A porin presents a binder with a mixed chemical problem: its strands display aromatic and aliphatic side chains close to charged and polar groups. A partner has to cover the greasy patches without leaving buried polar atoms unpaired. The target here was a porin from Gammaproteobacteria, and the binder was a 63-residue minibinder with four strands.

Target sequence: MHNVVIAVLFSVASSGVALAQENVDSAPAFAWGGALTLESVTNLDGGVKEGTRELANLDITLAIDTEAANWWGGGEWFIYVLGDTGKDPAEYTGDVQGVSNIATDESLKVYEFWYQHYFADDSIKVLFGLHDYNSTFYSLEYAGLYSHPSFGIGPDTSQVGPSIFSTTATALHITYQGENQYLLAAIYDGVPGDPDNPRGTHIQFNDGDGLFSAVEWGWANESQDKIAIGAWQHTAKVENPVDGEMNNDNTGVYIIAEKNINDVAGVFLQLGRADDLYNQLEYYVGTGITFNGFWIEDDNFGLAVAHARNGDPYLATHSDIDRAETAWELSYFAPVVDHLSAQASLYYIQNPSMDKTLDDAIALGARVYIEF

Starting binder: MLRLDGFRIMRARRLRRDDGSPYLFVVAYRRDPGGQLRFYYFYFDLDDDGDILDPRRYRTFRF

In silico complex, binder last:
Amino acid sequence: MHNVVIAVLFSVASSGVALAQENVDSAPAFAWGGALTLESVTNLDGGVKEGTRELANLDITLAIDTEAANWWGGGEWFIYVLGDTGKDPAEYTGDVQGVSNIATDESLKVYEFWYQHYFADDSIKVLFGLHDYNSTFYSLEYAGLYSHPSFGIGPDTSQVGPSIFSTTATALHITYQGENQYLLAAIYDGVPGDPDNPRGTHIQFNDGDGLFSAVEWGWANESQDKIAIGAWQHTAKVENPVDGEMNNDNTGVYIIAEKNINDVAGVFLQLGRADDLYNQLEYYVGTGITFNGFWIEDDNFGLAVAHARNGDPYLATHSDIDRAETAWELSYFAPVVDHLSAQASLYYIQNPSMDKTLDDAIALGARVYIEF
Amino acid sequence: MLRLDGFRIMRARRLRRDDGSPYLFVVAYRRDPGGQLRFYYFYFDLDDDGDILDPRRYRTFRF
Repeated sequence: MHNVVIAVLFSVASSGVALAQENVDSAPAFAWGGALTLESVTNLDGGVKEGTRELANLDITLAIDTEAANWWGGGEWFIYVLGDTGKDPAEYTGDVQGVSNIATDESLKVYEFWYQHYFADDSIKVLFGLHDYNSTFYSLEYAGLYSHPSFGIGPDTSQVGPSIFSTTATALHITYQGENQYLLAAIYDGVPGDPDNPRGTHIQFNDGDGLFSAVEWGWANESQDKIAIGAWQHTAKVENPVDGEMNNDNTGVYIIAEKNINDVAGVFLQLGRADDLYNQLEYYVGTGITFNGFWIEDDNFGLAVAHARNGDPYLATHSDIDRAETAWELSYFAPVVDHLSAQASLYYIQNPSMDKTLDDAIALGARVYIEF
Repeated sequence: MLRLDGFRIMRARRLRRDDGSPYLFVVAYRRDPGGQLRFYYFYFDLDDDGDILDPRRYRTFRF
């Protein structure tokens, strides 16, 4: 087994990499991977009910470089099979933002299946197929430690049901990549999958699905500093949570930023806003501090907070609902042995679901990651 | 064979900047510690023979 070991994202200065001087002309034509995530989340106090939920997530991926395969130049295929099982710990914590980013209905499906073609010396990329919106949009490196779903994508946006975990939609997606700036533009079918049949793979284009359209413009440098602004429009004809009427023009905007503070620490910020006439949540603020190599090489440690706020129209139509839910996550991730890592998270959830009848929740999560 | 520890490499290309300096452009993906699959772009400087100058010195860029 020969490998050029590059400790790209888990190294601090002076971390050793044993470099073999090898030929680096191209990637393999076919690259596949797999991962199994096992999770247990216990609501220790407050919320709806004390109790434990156990979850599993399976990822199987295949990437194809069409040029390396001697098919044609400039192309990539990506196939991603996703399996999930278990029950949602938010049923016990009682929160609206969730506590586990692998909590979903039990299913085995084709999650992503797309083709991407490169143009203009790889500075322009055009993608078509089943694509996860959050794999390119609304993404922050220093937010990647956390299991709480809001740090992956703010509920200002996820509340409308775009093409994100655990069900994707067909997309046309364009990337411009400059030296220190980028532009993303995409359209997605406005209703991913089949809402009446959430299991398995469903690709359908129904009357009233509309579109989820998005742009993001960002600036980034070598130090992993980033600032970006995004906007979206959702034209699906769906009942809204404010007054039960059918939507047909929903919008939102967000700002995301992160900054390297020193050799081992970074901070991030998420700010989001959605149209309060069509959504429960008008505003979202997420922020945190994340440490890499905190105690041992390749570990991650951090503290983050996710604050989601109801809009006035929602509050006017829903009695006994508070303004905001605030969730905190303290998390530690460490490699244990080759192919095996572990993570523990402590959650404190203030005002679960903004429901005045629920006490603040305290929950504990643990994960084992197995890569093969 | 090219490998980035902890990543699956999807694309690698030898390219040149406008000033003629060579670099290796790598697209790779991994599961982040929080359990989400994410794509990364890496840029490594190459010497004139096409070998990586320093595998620990790179630019990275994520959307």

Nothing was measured in a lab, so every structure and effect described here is a computed prediction. Each step was compared with the baseline, the best design up to that point, and all mutations were in the binder.

## Step 1: M10F

M10F, in strand 1, was predicted to weaken binding and was discarded. The methionine had rested against target A63, E76, F78 and W114. The mutant could not be placed reliably, so it is only an inference that a rigid ring fitted this patch less well than a flexible chain.

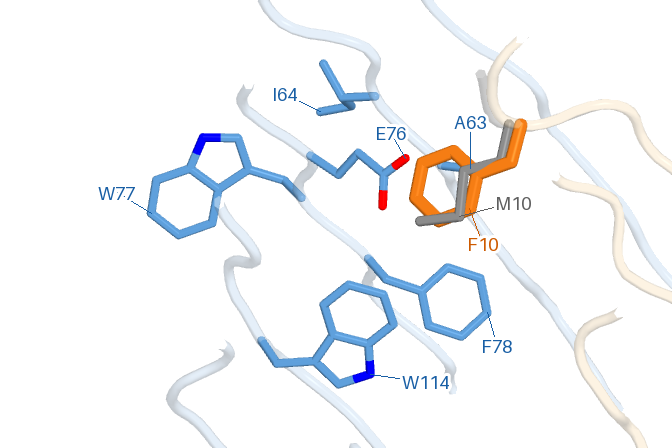
M10F near target A63, E76, F78 and W114, with the old side chain gray, the new one orange and target residues blue. Dashes in these pictures mark polar contacts in a single prediction; the text follows the consensus of the predictions, so the two can differ.

## Step 2: D5Y, G35V and G50S

Together, D5Y, G35V and G50S were predicted to diminish binding sharply. Binder loop residues D5 and G50 had made little or no contact, while G35 in strand 3 had grazed target R367 and Y369. Valine may have strained the adjoining turn, but no trustworthy model emerged and no single mutation could be blamed.

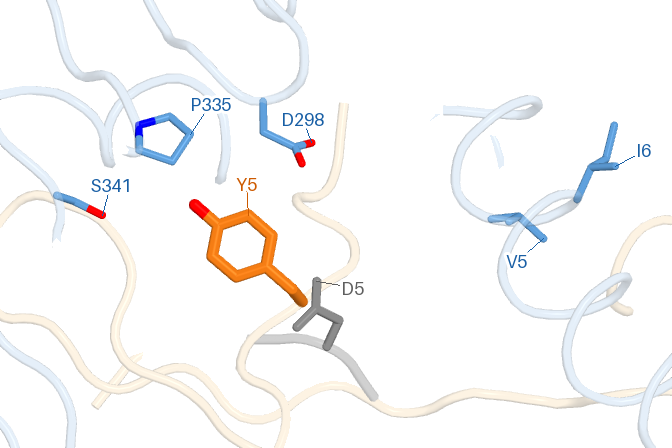
D5Y with target V5, I6 and D298.

## Step 3: F39Y

Adding a hydroxyl through F39Y was predicted to weaken binding. From strand 3, the phenylalanine had lain against target F78, W114 and S135. The mutant's placement was uncertain, though burying a polar group among these rings could plausibly carry a cost.

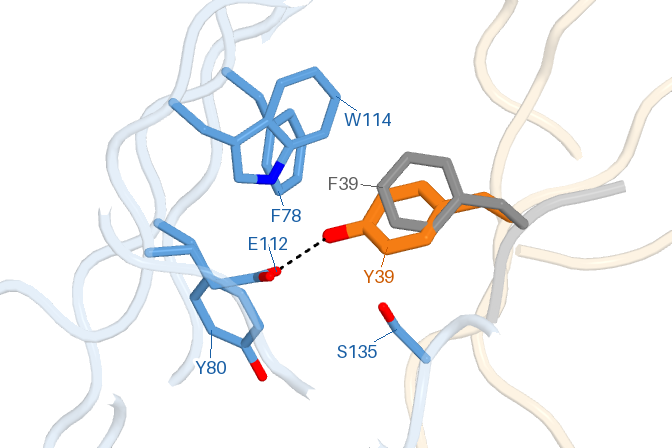
F39Y beside target F78, W114 and S135.

## Step 4: R38K

R38K, also in strand 3, was predicted to boost binding greatly, and this design became the baseline. Arginine had hydrogen-bonded to target S139 and the backbone of target N134, and in this model lysine kept only the backbone bond. The slimmer cation may have fitted more easily, but the contacts did not explain so large a gain.

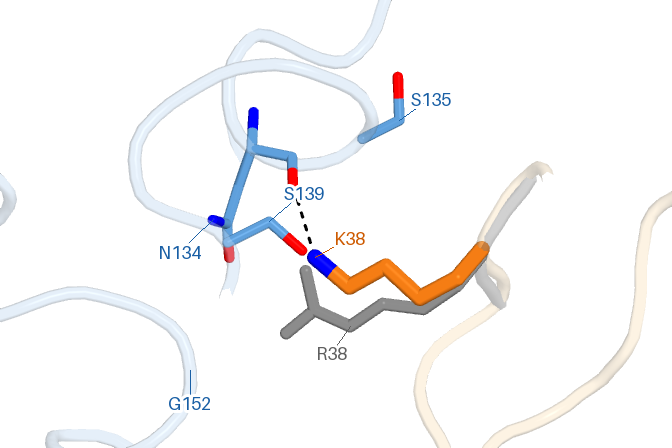
R38K with target N134, S135 and S139.

## Step 5: R8I, Q36R and T60R

The combination of R8I, Q36R and T60R was predicted to strengthen binding, and all three were carried forward. In strand 1, binder I8 traded hydrogen bonds to the target backbone for packing against target A31. In strand 3, binder R36 gave up a hydrogen bond to target N134 and leaned on target N101.

Binder position 60 in strand 4, previously almost unengaged, gained a salt bridge to target E141 and a hydrogen bond to target Q224. That charge pairing is an attractive explanation, but it was never tested alone.

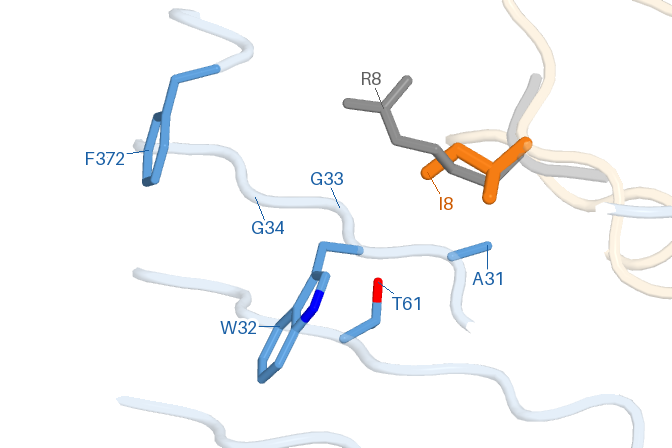
R8I near target A31, W32, G33 and F372.

## Step 6: D32N, F39H and R59Q

Binding was predicted to weaken greatly with D32N, F39H and R59Q. Binder N32 in strand 2 still met target G144, but the more polar H39 held target F78 without W114, and binder Q59 in strand 4 nearly lost touch with target E222. The binder shifted and its R60 salt bridge broke, leaving several possible causes.

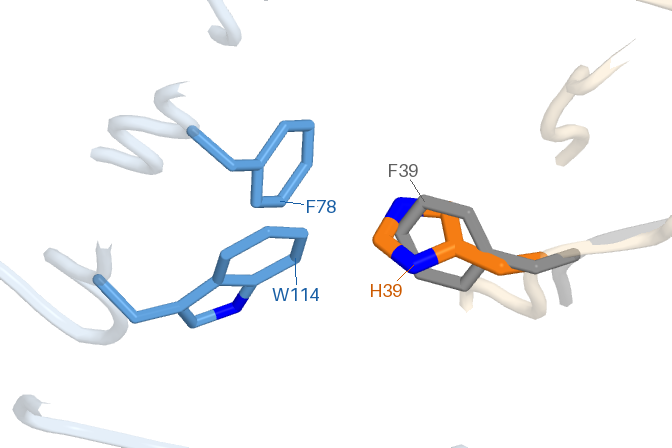
F39H beside target F78 and W114.

## Step 7: D5E

D5E left predicted binding essentially unchanged and was not kept. Neither acid made a lasting target contact from this loop, so the extra methylene probably had little to act on.

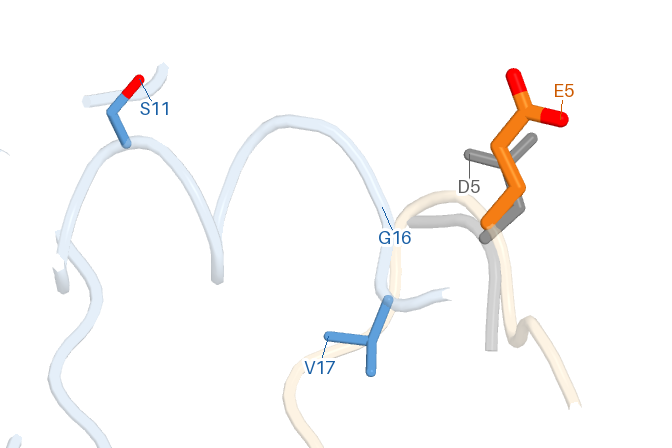
D5E with target S11, G16 and V17.

## Step 8: D51E and F61P

Pairing D51E with F61P was predicted to diminish binding severely. Binder loop position 51 lost only a marginal contact. In strand 4, however, F61 had covered target Q177, Y182 and A220, and proline reached only Q177 as the binder moved. Proline removes both the aromatic surface and a backbone hydrogen-bond donor, making it the likelier, though unproven, cause.

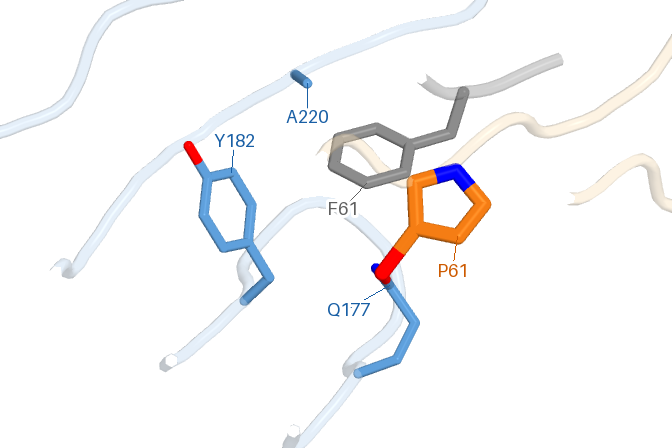
F61P near target Q177, Y182 and A220.

## Step 9: R3L, Y40E and Y41F

R3L, Y40E and Y41F were jointly predicted to weaken binding by a wide margin. The binder shifted, and its loop position 3 moved from target A7 to V8. In strand 3, binder E40 brought a negative charge near target E141, while binder F41 lacked the hydroxyl that had bonded to target K125. Either the repulsion or the missing bond could have contributed.

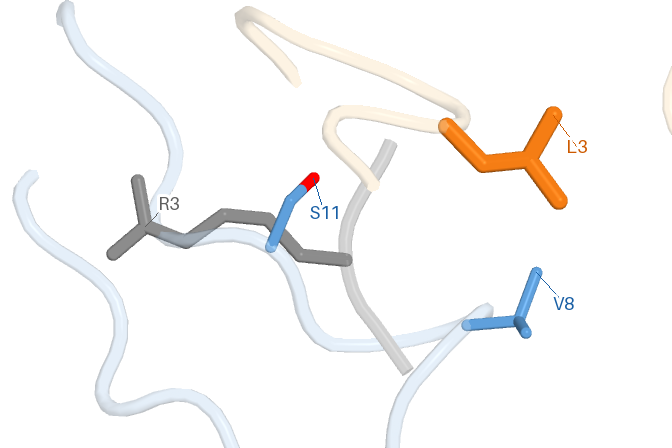
R3L near target V8 and S11, with the old binder superimposed on the new pose.

## Step 10: R11H and L15V

Two strand 1 mutations, R11H and L15V, were predicted to diminish binding. Histidine stayed against target Y118 but exchanged a salt bridge with target D122 for a hydrogen bond to target D65. Valine retained target D121 but no longer reached D122. A looser hold on that aspartate may explain the result.

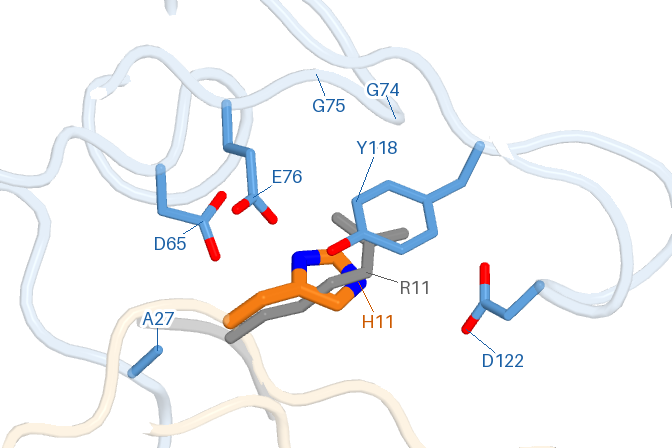
R11H with target D65, Y118 and D122.

## Step 11: D32N

On its own, D32N was predicted to weaken binding drastically, so it could have sufficed for the loss in step 6. The aspartate had sat against target G144, which asparagine only brushed. This small contact change hardly accounted for the effect; perhaps the carboxylate helped organize the binder's following turn.

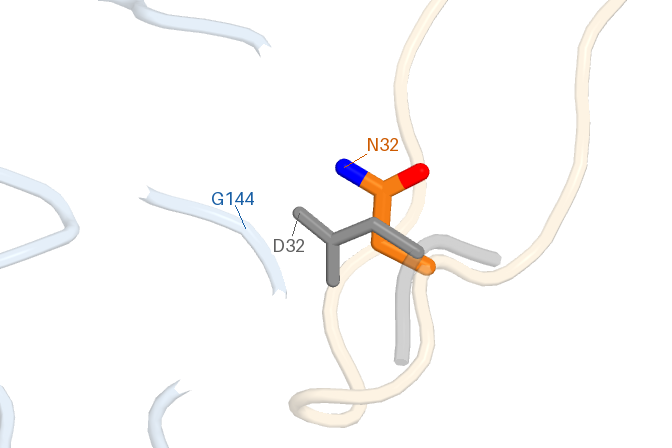
D32N beside target G144.

## Step 12: I8K, L37E and F39L

With I8K, L37E and F39L, binding was predicted to diminish steeply. Binder K8 only skimmed target W32 and G33. In strand 3, binder E37 remained against target Y80 but approached the like-charged target D59, and binder L39 kept target W114 while losing F78. The binder shifted, possibly reflecting both repulsion and poorer coverage of the aromatic patch.

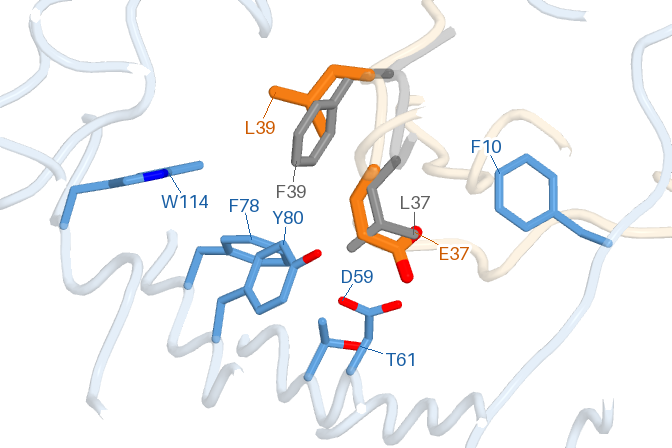
L37E and F39L with target D59, F78, Y80 and W114.

## Step 13: R36Q and Y43W

R36Q and Y43W, both in strand 3, were predicted to boost binding and entered the baseline. The restored glutamine regained its hydrogen bond to target N134, and the larger tryptophan settled against target Q177, which tyrosine had scarcely reached. The binder also repositioned, bringing its M10 onto target F78. The credit could not be divided between the mutations.

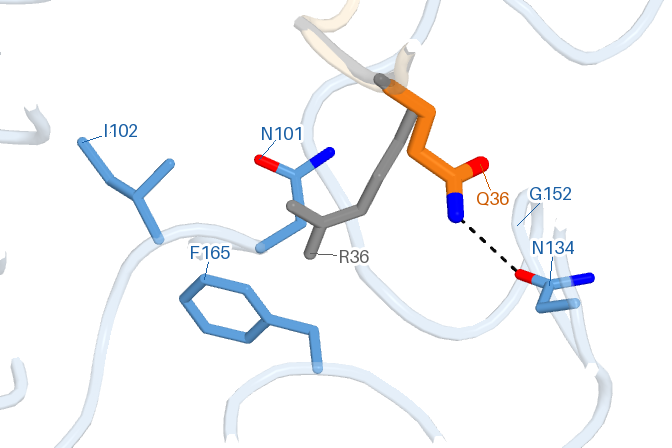
R36Q near target N101 and N134.

## Step 14: F63V

Shrinking the binder's terminal residue with F63V was predicted to weaken binding. Phenylalanine had nestled among target T136, T175, Y182 and L184, with its backbone hydrogen-bonded to target S139. Valine retained only T136, which suggested it was too small to span this patch.

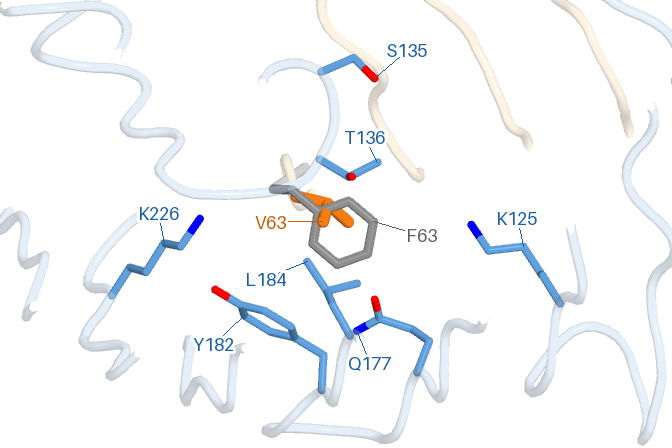
F63V with target T136, Y182 and L184.

## Step 15: P33L

P33L, in the turn between strands 2 and 3, was predicted to diminish binding greatly. Leucine preserved the contacts with target L145, N300, F333 and Y369 and even added a backbone hydrogen bond to target G144, so local contacts did not explain the loss. The binder shifted, hinting that proline's rigidity had helped position it.

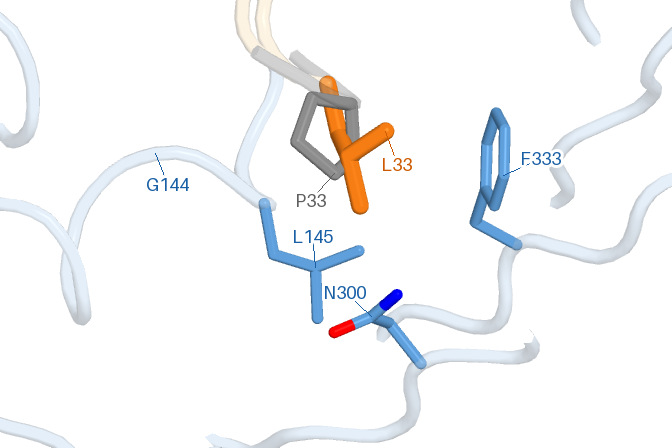
P33L among target G144, L145, N300 and F333.

## The best design and what the target wants

The design from step 13 was the best overall and was predicted to bind far more strongly than the start. It carried R8I, R38K, Y43W and T60R, with position 36 back at glutamine.

Final binder: MLRLDGFIIMRARRLRRDDGSPYLFVVAYRRDPGGQLKFYYFWFDLDDDGDILDPRRYRRFRF

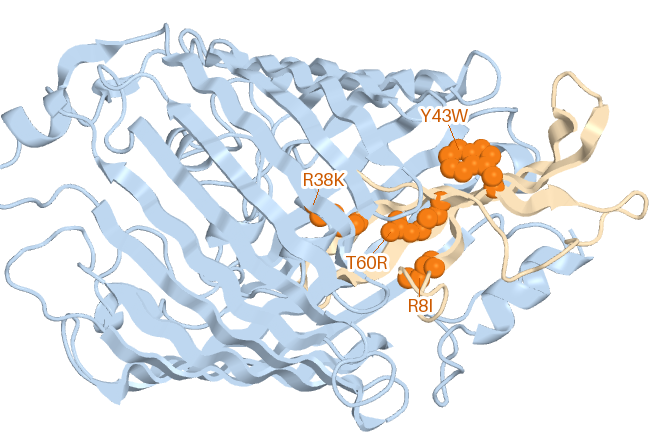
The whole final complex, with the target pale blue, the binder pale orange and side chains that differ from the start as orange spheres.

The predictions favored nonpolar coverage of two target patches. Around target F78 and W114, they preferred flexible methionine at binder position 10 and phenylalanine at 39, with binder L37 alongside on target Y80. Around target Q177, Y182 and L184, they favored large rings at binder positions 43, 61 and 63, although only 63 was tested alone.

Among polar contacts, the clearest preference was for lysine over arginine at binder position 38, beside target N134. The best model also paired binder R60 with target E141, binder R11 with target D122, binder Q36 with target N134 and binder Y41 with target K125, each supported only by combined mutations.

Finally, the predictions favored leaving binder D32 and P33 intact at the turn facing target G144 and L145. They argued against a hydroxyl on binder F39 or a small residue at 63 and, less directly, against proline at 61 or acids at 37 and 40, where the target already presented negative charge.